Interviewer: The target is a DUF2190 domain-containing protein from Eubacteriales: MSKISFDGIGEVVATFTCGADVKAGQVVKASGNGAVDKCGDGERFCGVALTAEDGYAAVQVAGLVKVAAAEGVAVGWNKLLADGTGGVKKDSASPATGGDYLVISVDSDGAVVRL

The starting nanobody is: QVQLVESGGGLVQAGGSLRLSCAASGFTDRIIRMGWYRQAPGKQRELVAAIFIDDVIKYADFVKGRFTISRGNAKNTVYLQMNSLSVEDTAVYYCATTTVERIVIKEEDYWGQGTQVTVSS

A model of the two together, with the target as the first chain:
């Protein structure tokens, strides 16, 4: 295991207000000016909460981040949606509505996604 | 080894001022948030002020403009300037930091030993 893998490289972190259901490690969506909320299944996401305390979340909005990923997410370009549990899944719909993300590695703990 | 060292506490008369300092060392992960919490005897620990990595600042409602959190020139140092102190501000003040463990994203909180602030009338 190496902490110098891809996770966190090039991160841009911004602070948002957040609902009580936002947890560290989860993808989140914009819910208003300077605000994020937990994503539901099949929703687009704007970043990953790194912390969520006292009604504020530090959210990574750019750079490489490791997130939980459903089966089917593979290295390469993927259209991704939130999976409702804080992770991501491949958007297989026709037409797809997920955002385009480069996945640079996948292992048993998740996928590293370029935001 | 992670360390949080508070200083600046003490005894002060009501209406007076104190400046608390916290120096964080030994952190290998980025510090996302630094802040001050306080706990008076028999009460829950409560947020006083926090400053985030992007310089967003949160103050508890009871601060009412009396306290100011700021960063020092040295990395990972924060101050709490406390003005117009009242007996209700008597508490142990703790420096706290939040980092992110990146193997599985998990926030980690670290706490100092605390510094006593006592306001006499």
């Amino acid at each position: 295991m190496s902490k110098i893998s891809f996770d966190g490289i090039g991160e841009v972190v911004a602070t948002f207000t957040c609902g009580a259901d936002v947890k560290a490690g989860q993808v989140v969506k914009a819910s208003g000016n300077g605000a994020v909320d937990k994503c539901g299944d099949g929703e687009r996401f704007c970043g990953v909460a790194l912390t969520a305390e006292d009604g504020y979340a530090a959210v990574q909005v750019a750079g490489l981040v490791k997130v939980a990923a459903a089966e089917g997410v593979a290295v390469g370009w993927n259209k991704l949606l939130a999976d409702g549990t804080g992770g991501v899944k491949k958007d297989s719909a026709s037409p797809a509505t997920g955002g385009d993300y480069l996945v640079i590695s996948v292992d048993s703990d998740g996928a590293v996604v370029r935001l | 080894q992670v360390q949080l060292v508070e200083s600046g506490g003490g005894l002060v008369q009501a209406g007076g001022s104190l400046r608390l300092s916290c120096a964080a060392s030994g952190f290998t992960d980025r510090i996302i948030r630094m802040g001050w919490y306080r706990q008076a005897p028999g009460k829950q620990r409560e947020l006083v002020a926090a400053i985030f990595i992007d310089d967003v600042i949160k103050y508890a409602d009871f601060v009412k403009g009396r306290f100011t959190i700021s960063r020092g020139n040295a990395k990972n140092t924060v101050y709490l300037q406390m003005n117009s102190l009242s007996v209700e501000d008597t508490a142990v003040y703790y420096c706290a930091t939040t980092t992110v463990e990146r193997i599985v994203i998990k926030e980690e909180d670290y706490w100092g030993q605390g510094t006593q602030v006592t306001v006499s009338s």

Designer: Every structure and outcome here is a prediction, with no binding measurement behind it.

Interviewer: Numbering each chain sequentially, the first step is p.Phe52His in the binder's CDR2. Phe52 rests against target Thr15 and Tyr56. What happens?

Designer: It is expected to hurt badly, and no reliable pose emerges. Histidine's smaller ring probably covers this strand surface less well.

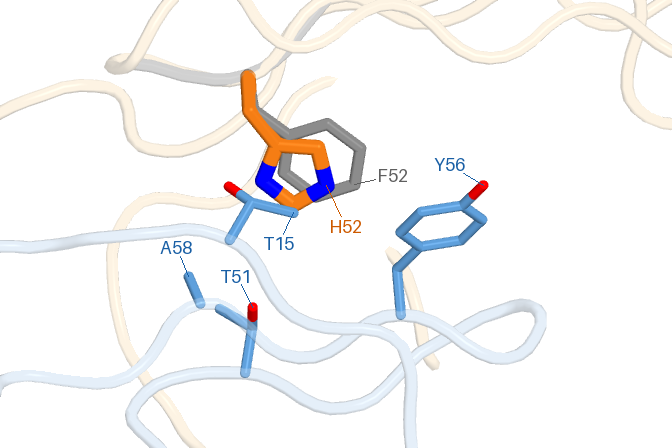
p.Phe52His overlaid on the parent pose, with the old side chain gray, the new one orange, and target Thr15, Thr51, Tyr56 and Ala58 blue. The close-ups each come from a single predicted structure, whose polar contacts are dashed; the text goes by what most predictions agree on, which may be fewer bonds.

Interviewer: And p.Ile53Val + p.Ile105Leu? Ile53 in CDR2 touches target Val13, while Ile105 in CDR3 meets target Ala24, Gly25 and Leu50.

Designer: The pair scores below the parent sequence, and its placement is uncertain. Both side chains stay hydrophobic, so shape may matter, but either could be responsible.

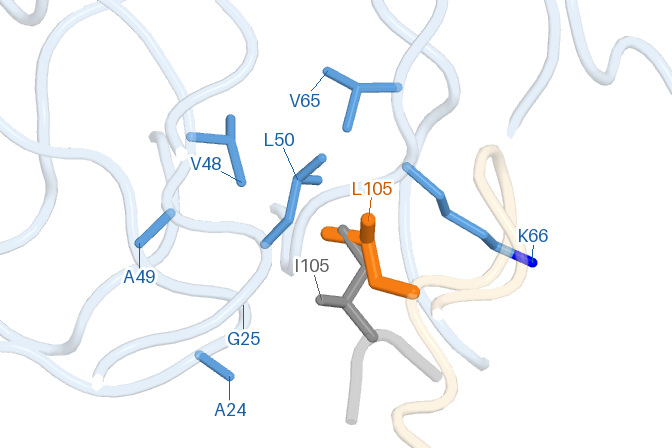
p.Ile105Leu near target Ala24, Gly25, Val48 and Leu50.

Interviewer: What about p.Asp29Tyr + p.Arg102Lys? Asp29 in CDR1 has no lasting contact. Arg102 in CDR3 forms salt bridges with target Asp7 and Glu11, touches Leu50 and hydrogen-bonds to Gln60.

Designer: That is a poorer predicted binder. With no dependable pose, contacts cannot explain the drop or separate the substitutions.

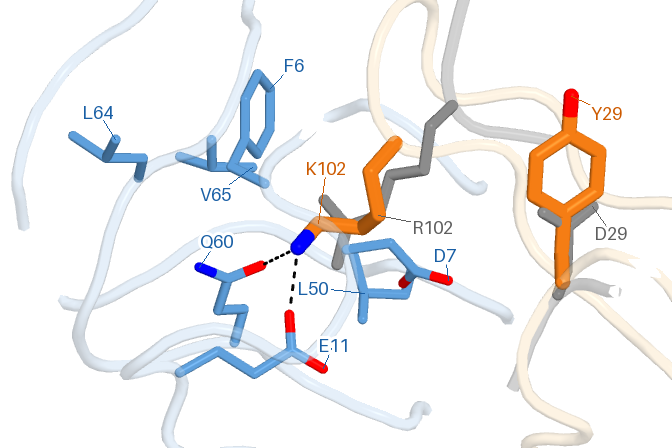
p.Asp29Tyr + p.Arg102Lys with target Asp7, Glu11, Leu50 and Gln60.

Interviewer: Take p.Ile32Leu + p.Val56Glu. Ile32 in CDR1 lies against target Thr51, and Val56 in CDR2 against target Thr15.

Designer: This is predicted to be very damaging, leaving the binding mode unresolved. A partly buried charge or altered branching could be the cause.

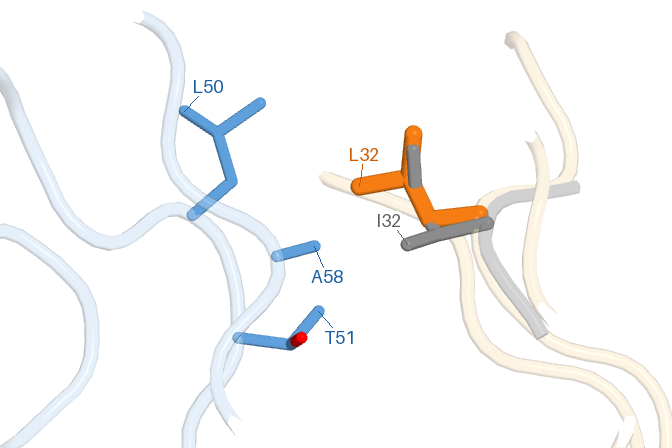
p.Ile32Leu beside target Leu50, Thr51 and Ala58.

Interviewer: How does p.Asp54Asn fare? The binder's Asp54, in CDR2, touches target Ala14 and Thr15, hydrogen-bonding to that threonine's backbone and side chain.

Designer: It is expected to hurt, and cannot be placed with confidence. Asparagine is similar in size, but a carboxylate may accept those hydrogen bonds better.

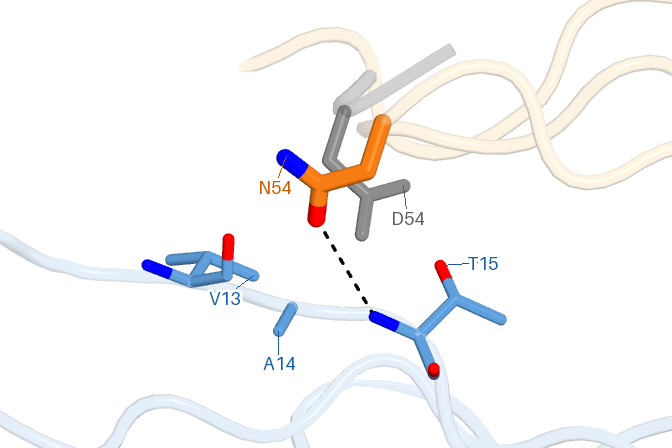
p.Asp54Asn beside target Val13, Ala14 and Thr15.

Interviewer: And p.Phe52Arg, replacing the ring against target Thr15 and Tyr56?

Designer: It scores far below the parent sequence, still the starting nanobody, and has no convincing pose. A flexible, charged chain seems a poor replacement for an aromatic face here.

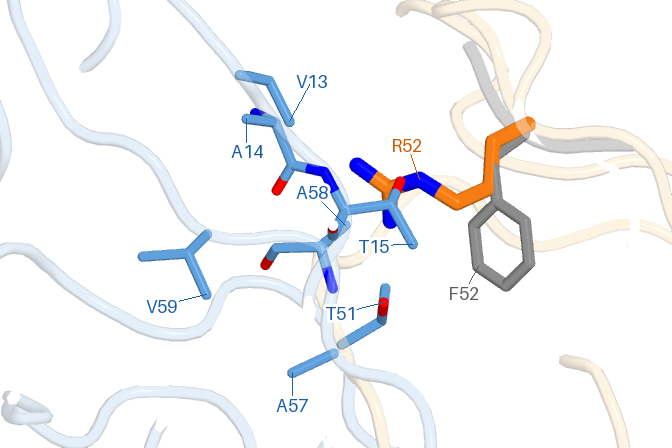
p.Phe52Arg overlaid on the parent pose near target Thr15, Thr51 and Ala58.

Interviewer: What does p.Phe52Tyr do at that same contact with target Thr15 and Tyr56?

Designer: It gives a far better predicted binder and becomes the parent sequence. Tyr52 keeps both contacts. Elsewhere, binder Arg30 takes over the hydrogen bond to target Gln60 from binder Arg102, which leaves target Leu50 to lie against Gly8 and Glu11. Binder Glu107 loses its hydrogen bond to the backbone of target Ala52. Tyrosine preserves the ring and its hydroxyl may suit the polar surroundings, though its own contacts do not explain the gain.

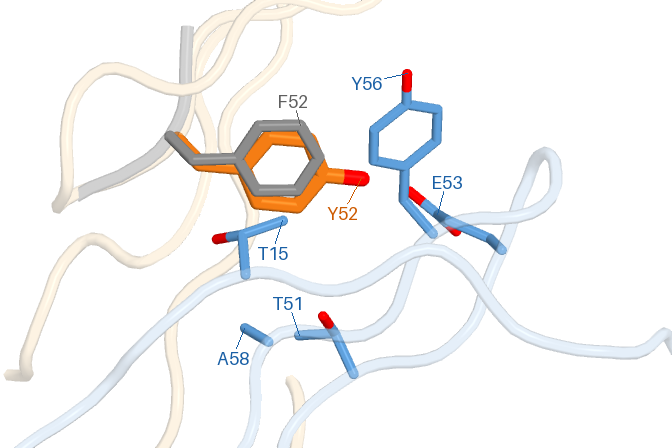
p.Phe52Tyr among target Thr15, Glu53, Tyr56 and Ala58.

Interviewer: Consider p.Arg30Tyr in CDR1. Arg30 forms a salt bridge with target Glu11 and a hydrogen bond with Gln60.

Designer: That is expected to hurt severely. Tyrosine only grazes target Gly8 and Glu11, and binder Ile53 loses target Val13, although framework Tyr37 gains a hydrogen bond to target Asp54. Losing arginine's polar pairing is the likely cost.

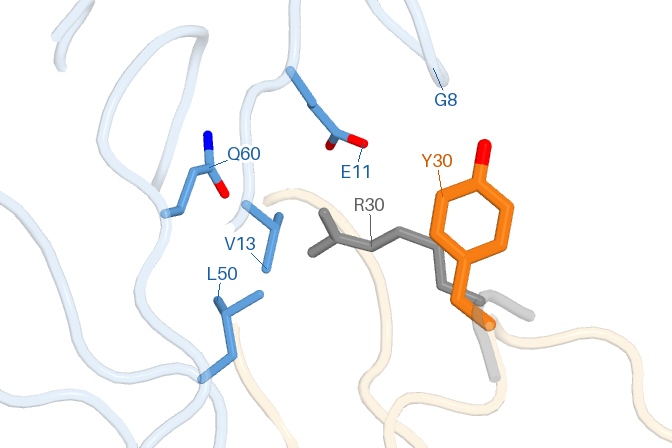
p.Arg30Tyr near target Gly8, Glu11, Val13 and Gln60.

Interviewer: What about p.Glu107Arg in CDR3, where glutamate touches target Thr51?

Designer: It is predicted to be advantageous and carries forward. Arg107 forms a salt bridge with target Glu53, while binder Ile32 loses target Thr51. Reversing the charge beside an acidic residue plausibly turns repulsion into attraction.

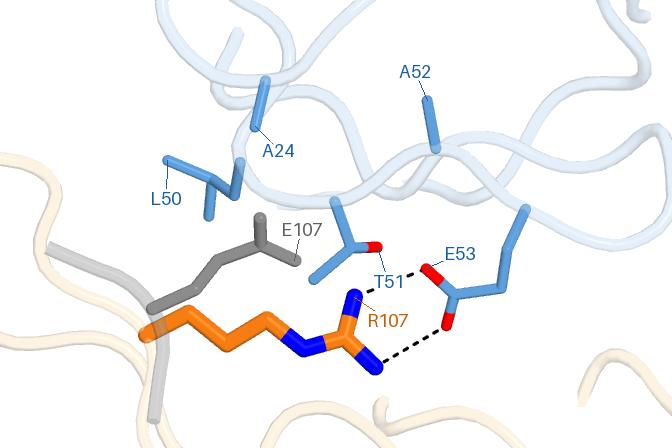
p.Glu107Arg beside target Ala24, Thr51 and Glu53.

Interviewer: And p.Arg30Leu + p.Ile53Val? Arg30 engages target Glu11 and Gln60, and Ile53 sits on target Val13.

Designer: The result is a much poorer predicted binder. Both new residues merely brush target Val13, though binder Ile32 picks up target Thr51 and Ala58. The missing salt bridge probably matters, but valine's shorter reach may contribute.

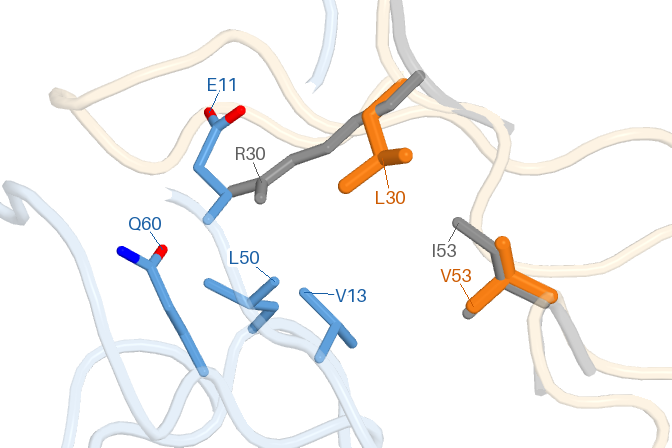
p.Arg30Leu + p.Ile53Val with target Glu11, Val13 and Gln60.

Interviewer: How about p.Arg102Tyr? Arg102 now lies along target Asp7, Gly8 and Glu11, with a salt bridge to the glutamate.

Designer: It is predicted to be tolerated, scoring about level, and the parent sequence stays. Tyrosine covers the same loop without the salt bridge, suggesting that surface contact can stand in for charge here.

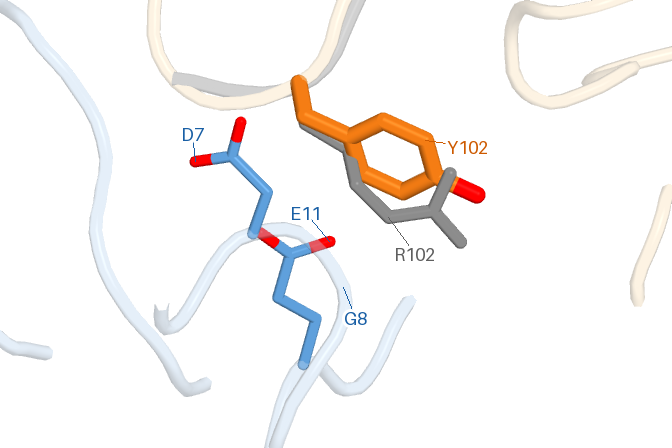
p.Arg102Tyr beside target Asp7, Gly8 and Glu11.

Interviewer: Take p.Ile53Phe + p.Asp54Glu. These binder neighbours cover target Val13 through Thr15, with the aspartate supplying hydrogen bonds.

Designer: Together they score far below the parent sequence, with no trustworthy pose. Both side chains grow, so either might crowd the target strand.

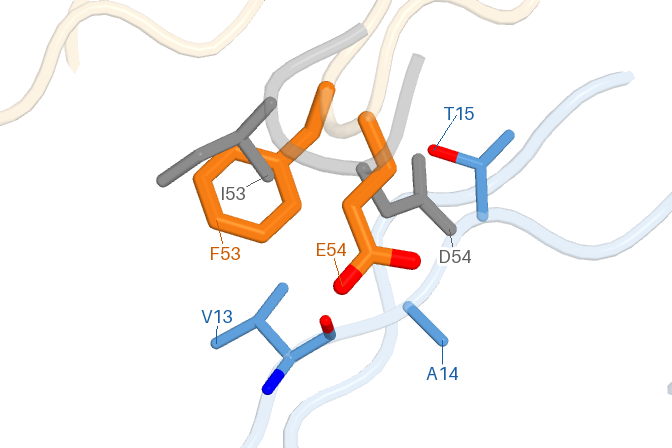
p.Ile53Phe + p.Asp54Glu along target Val13, Ala14 and Thr15.

Interviewer: What of p.Lys58Ile + p.Thr98Ile? Lys58 in CDR2 leans on target Tyr56, and Thr98 in CDR3 hardly reaches target Thr51.

Designer: The pair is expected to help, and both are kept. Ile58 retains target Tyr56, while Ile98 skims target Thr51 and Glu53. Binder Ile32 regains target Thr51, and binder Val56 loses target Tyr56. A nonpolar side chain may suit the tyrosine ring, but neither substitution can take the credit alone.

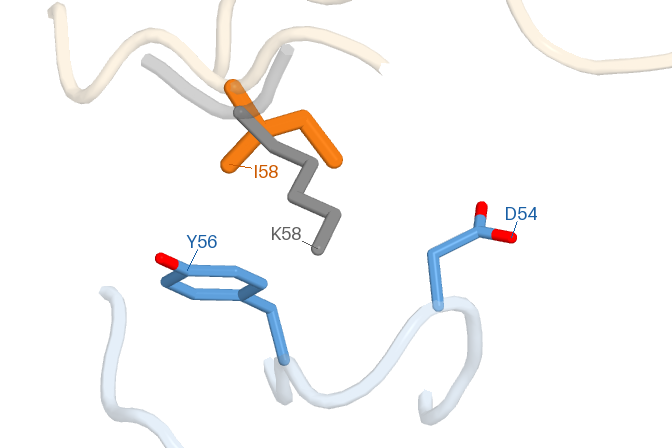
p.Lys58Ile near target Asp54 and Tyr56.

Interviewer: And p.Arg107Ala, at the salt bridge with target Glu53?

Designer: It is predicted to be highly damaging. Alanine makes only faint contact with target Ala24, Leu50 and Thr51, and binder Ile105 loses target Val48. The charge pair itself appears valuable, beyond any relief from repulsion.

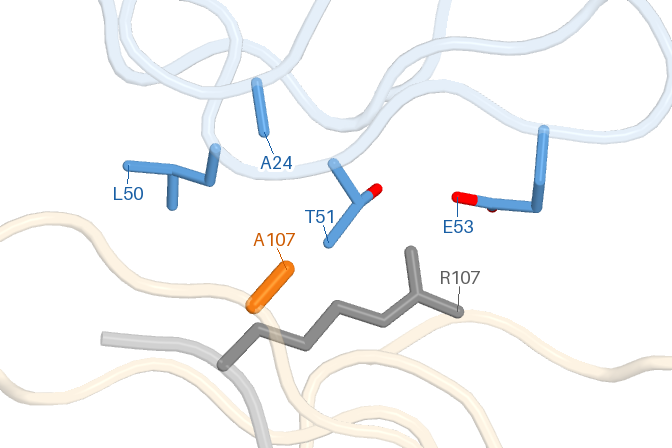
p.Arg107Ala with target Ala24, Leu50, Thr51 and Glu53.

Interviewer: Consider p.Arg33Glu + p.Asp54Gly. Arg33 in CDR1 forms salt bridges with target Glu53 and Asp54, while the binder's own Asp54 hydrogen-bonds to target Thr15.

Designer: This is a far poorer predicted binder. Glu33 puts a like charge near target Glu53, and Gly54 holds no stable contact. Binder Tyr52 loses target Tyr56 and Ala58, though the backbone of binder Ile53 gains a hydrogen bond to target Thr15. Repulsion and the lost aspartate contacts could both contribute.

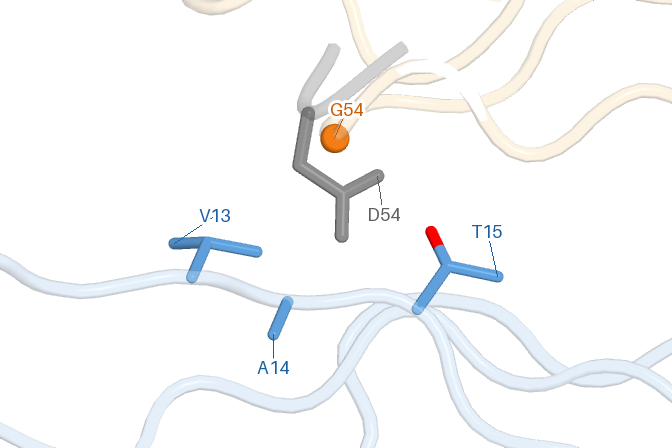
p.Asp54Gly beside target Val13, Ala14 and Thr15.

Interviewer: How does p.Arg107Lys fare, where arginine pairs with target Glu53?

Designer: It scores below the parent sequence. Lysine keeps the salt bridge and touches target Thr51, but binder Arg33 loses its hold on target Glu53. Arginine may let both binder residues share that glutamate more easily.

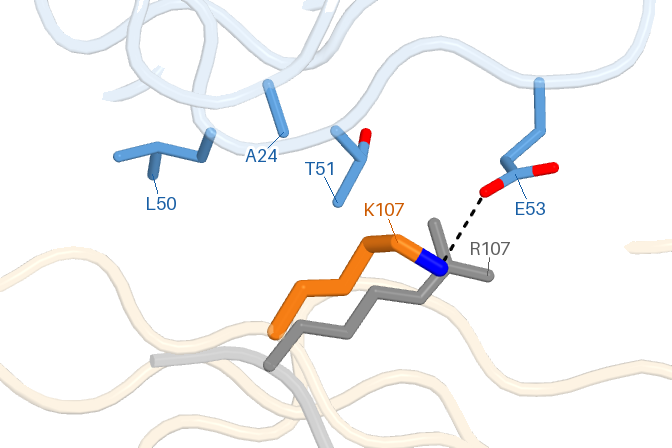
p.Arg107Lys near target Leu50, Thr51 and Glu53.

Interviewer: And p.Arg33Lys? Arg33 lies against target Glu53 and pairs with both it and target Asp54.

Designer: It scores about the same and is not carried forward. Lysine keeps both salt bridges but loses the packing against target Glu53, and binder Ile32 loses target Thr51. Positive charge seems to be the main requirement.

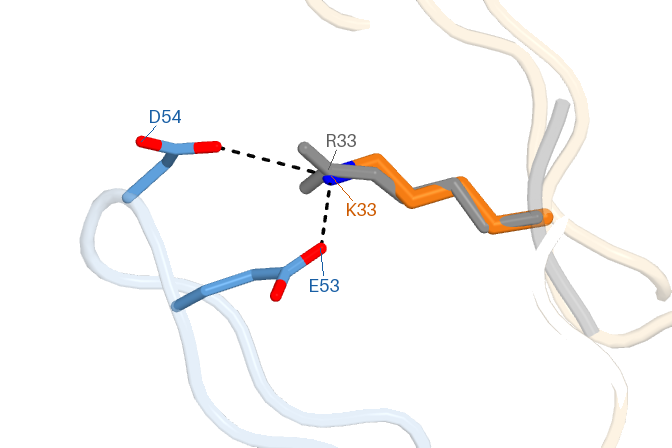
p.Arg33Lys beside target Glu53 and Asp54.

Interviewer: Which design ranks highest overall?

Designer: The one with p.Phe52Tyr + p.Lys58Ile + p.Thr98Ile + p.Glu107Arg. It scores far above the start and has a confidently predicted interface.

Its sequence is: QVQLVESGGGLVQAGGSLRLSCAASGFTDRIIRMGWYRQAPGKQRELVAAIYIDDVIIYADFVKGRFTISRGNAKNTVYLQMNSLSVEDTAVYYCATITVERIVIKREDYWGQGTQVTVSS

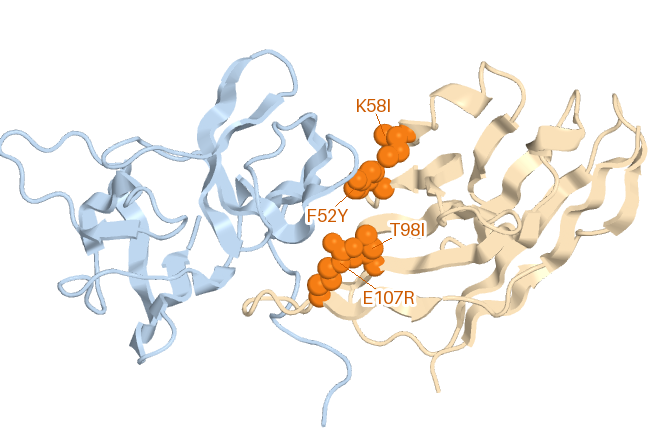
The whole complex, with the target pale blue, the binder pale orange and side chains that differ from the start as orange spheres.

Interviewer: What does this target want from a binder?

Designer: The predictions favor positive charges facing its acidic residues: Arg30 for target Glu11, arginine or lysine at 33 for target Glu53 and Asp54, and Arg107 for target Glu53. At binder position 102, arginine and tyrosine do about equally well.

Along the strands, they favor binder Tyr52 over target Thr15, Tyr56 and Ala58, with binder Asp54 hydrogen-bonding to target Thr15. Binder isoleucines at 32, 53, 58 and 105 supply nonpolar contact, although the evidence for each comes from paired substitutions, with Ile58 favored alongside Ile98. In CDR3, Ile103 also makes a backbone hydrogen bond with target Lys66.

On the binder, the predictions argue against histidine or arginine at 52, giving up Arg30, and even conservative replacements for Asp54 or Arg107. They also disfavor acidic side chains near target Glu53.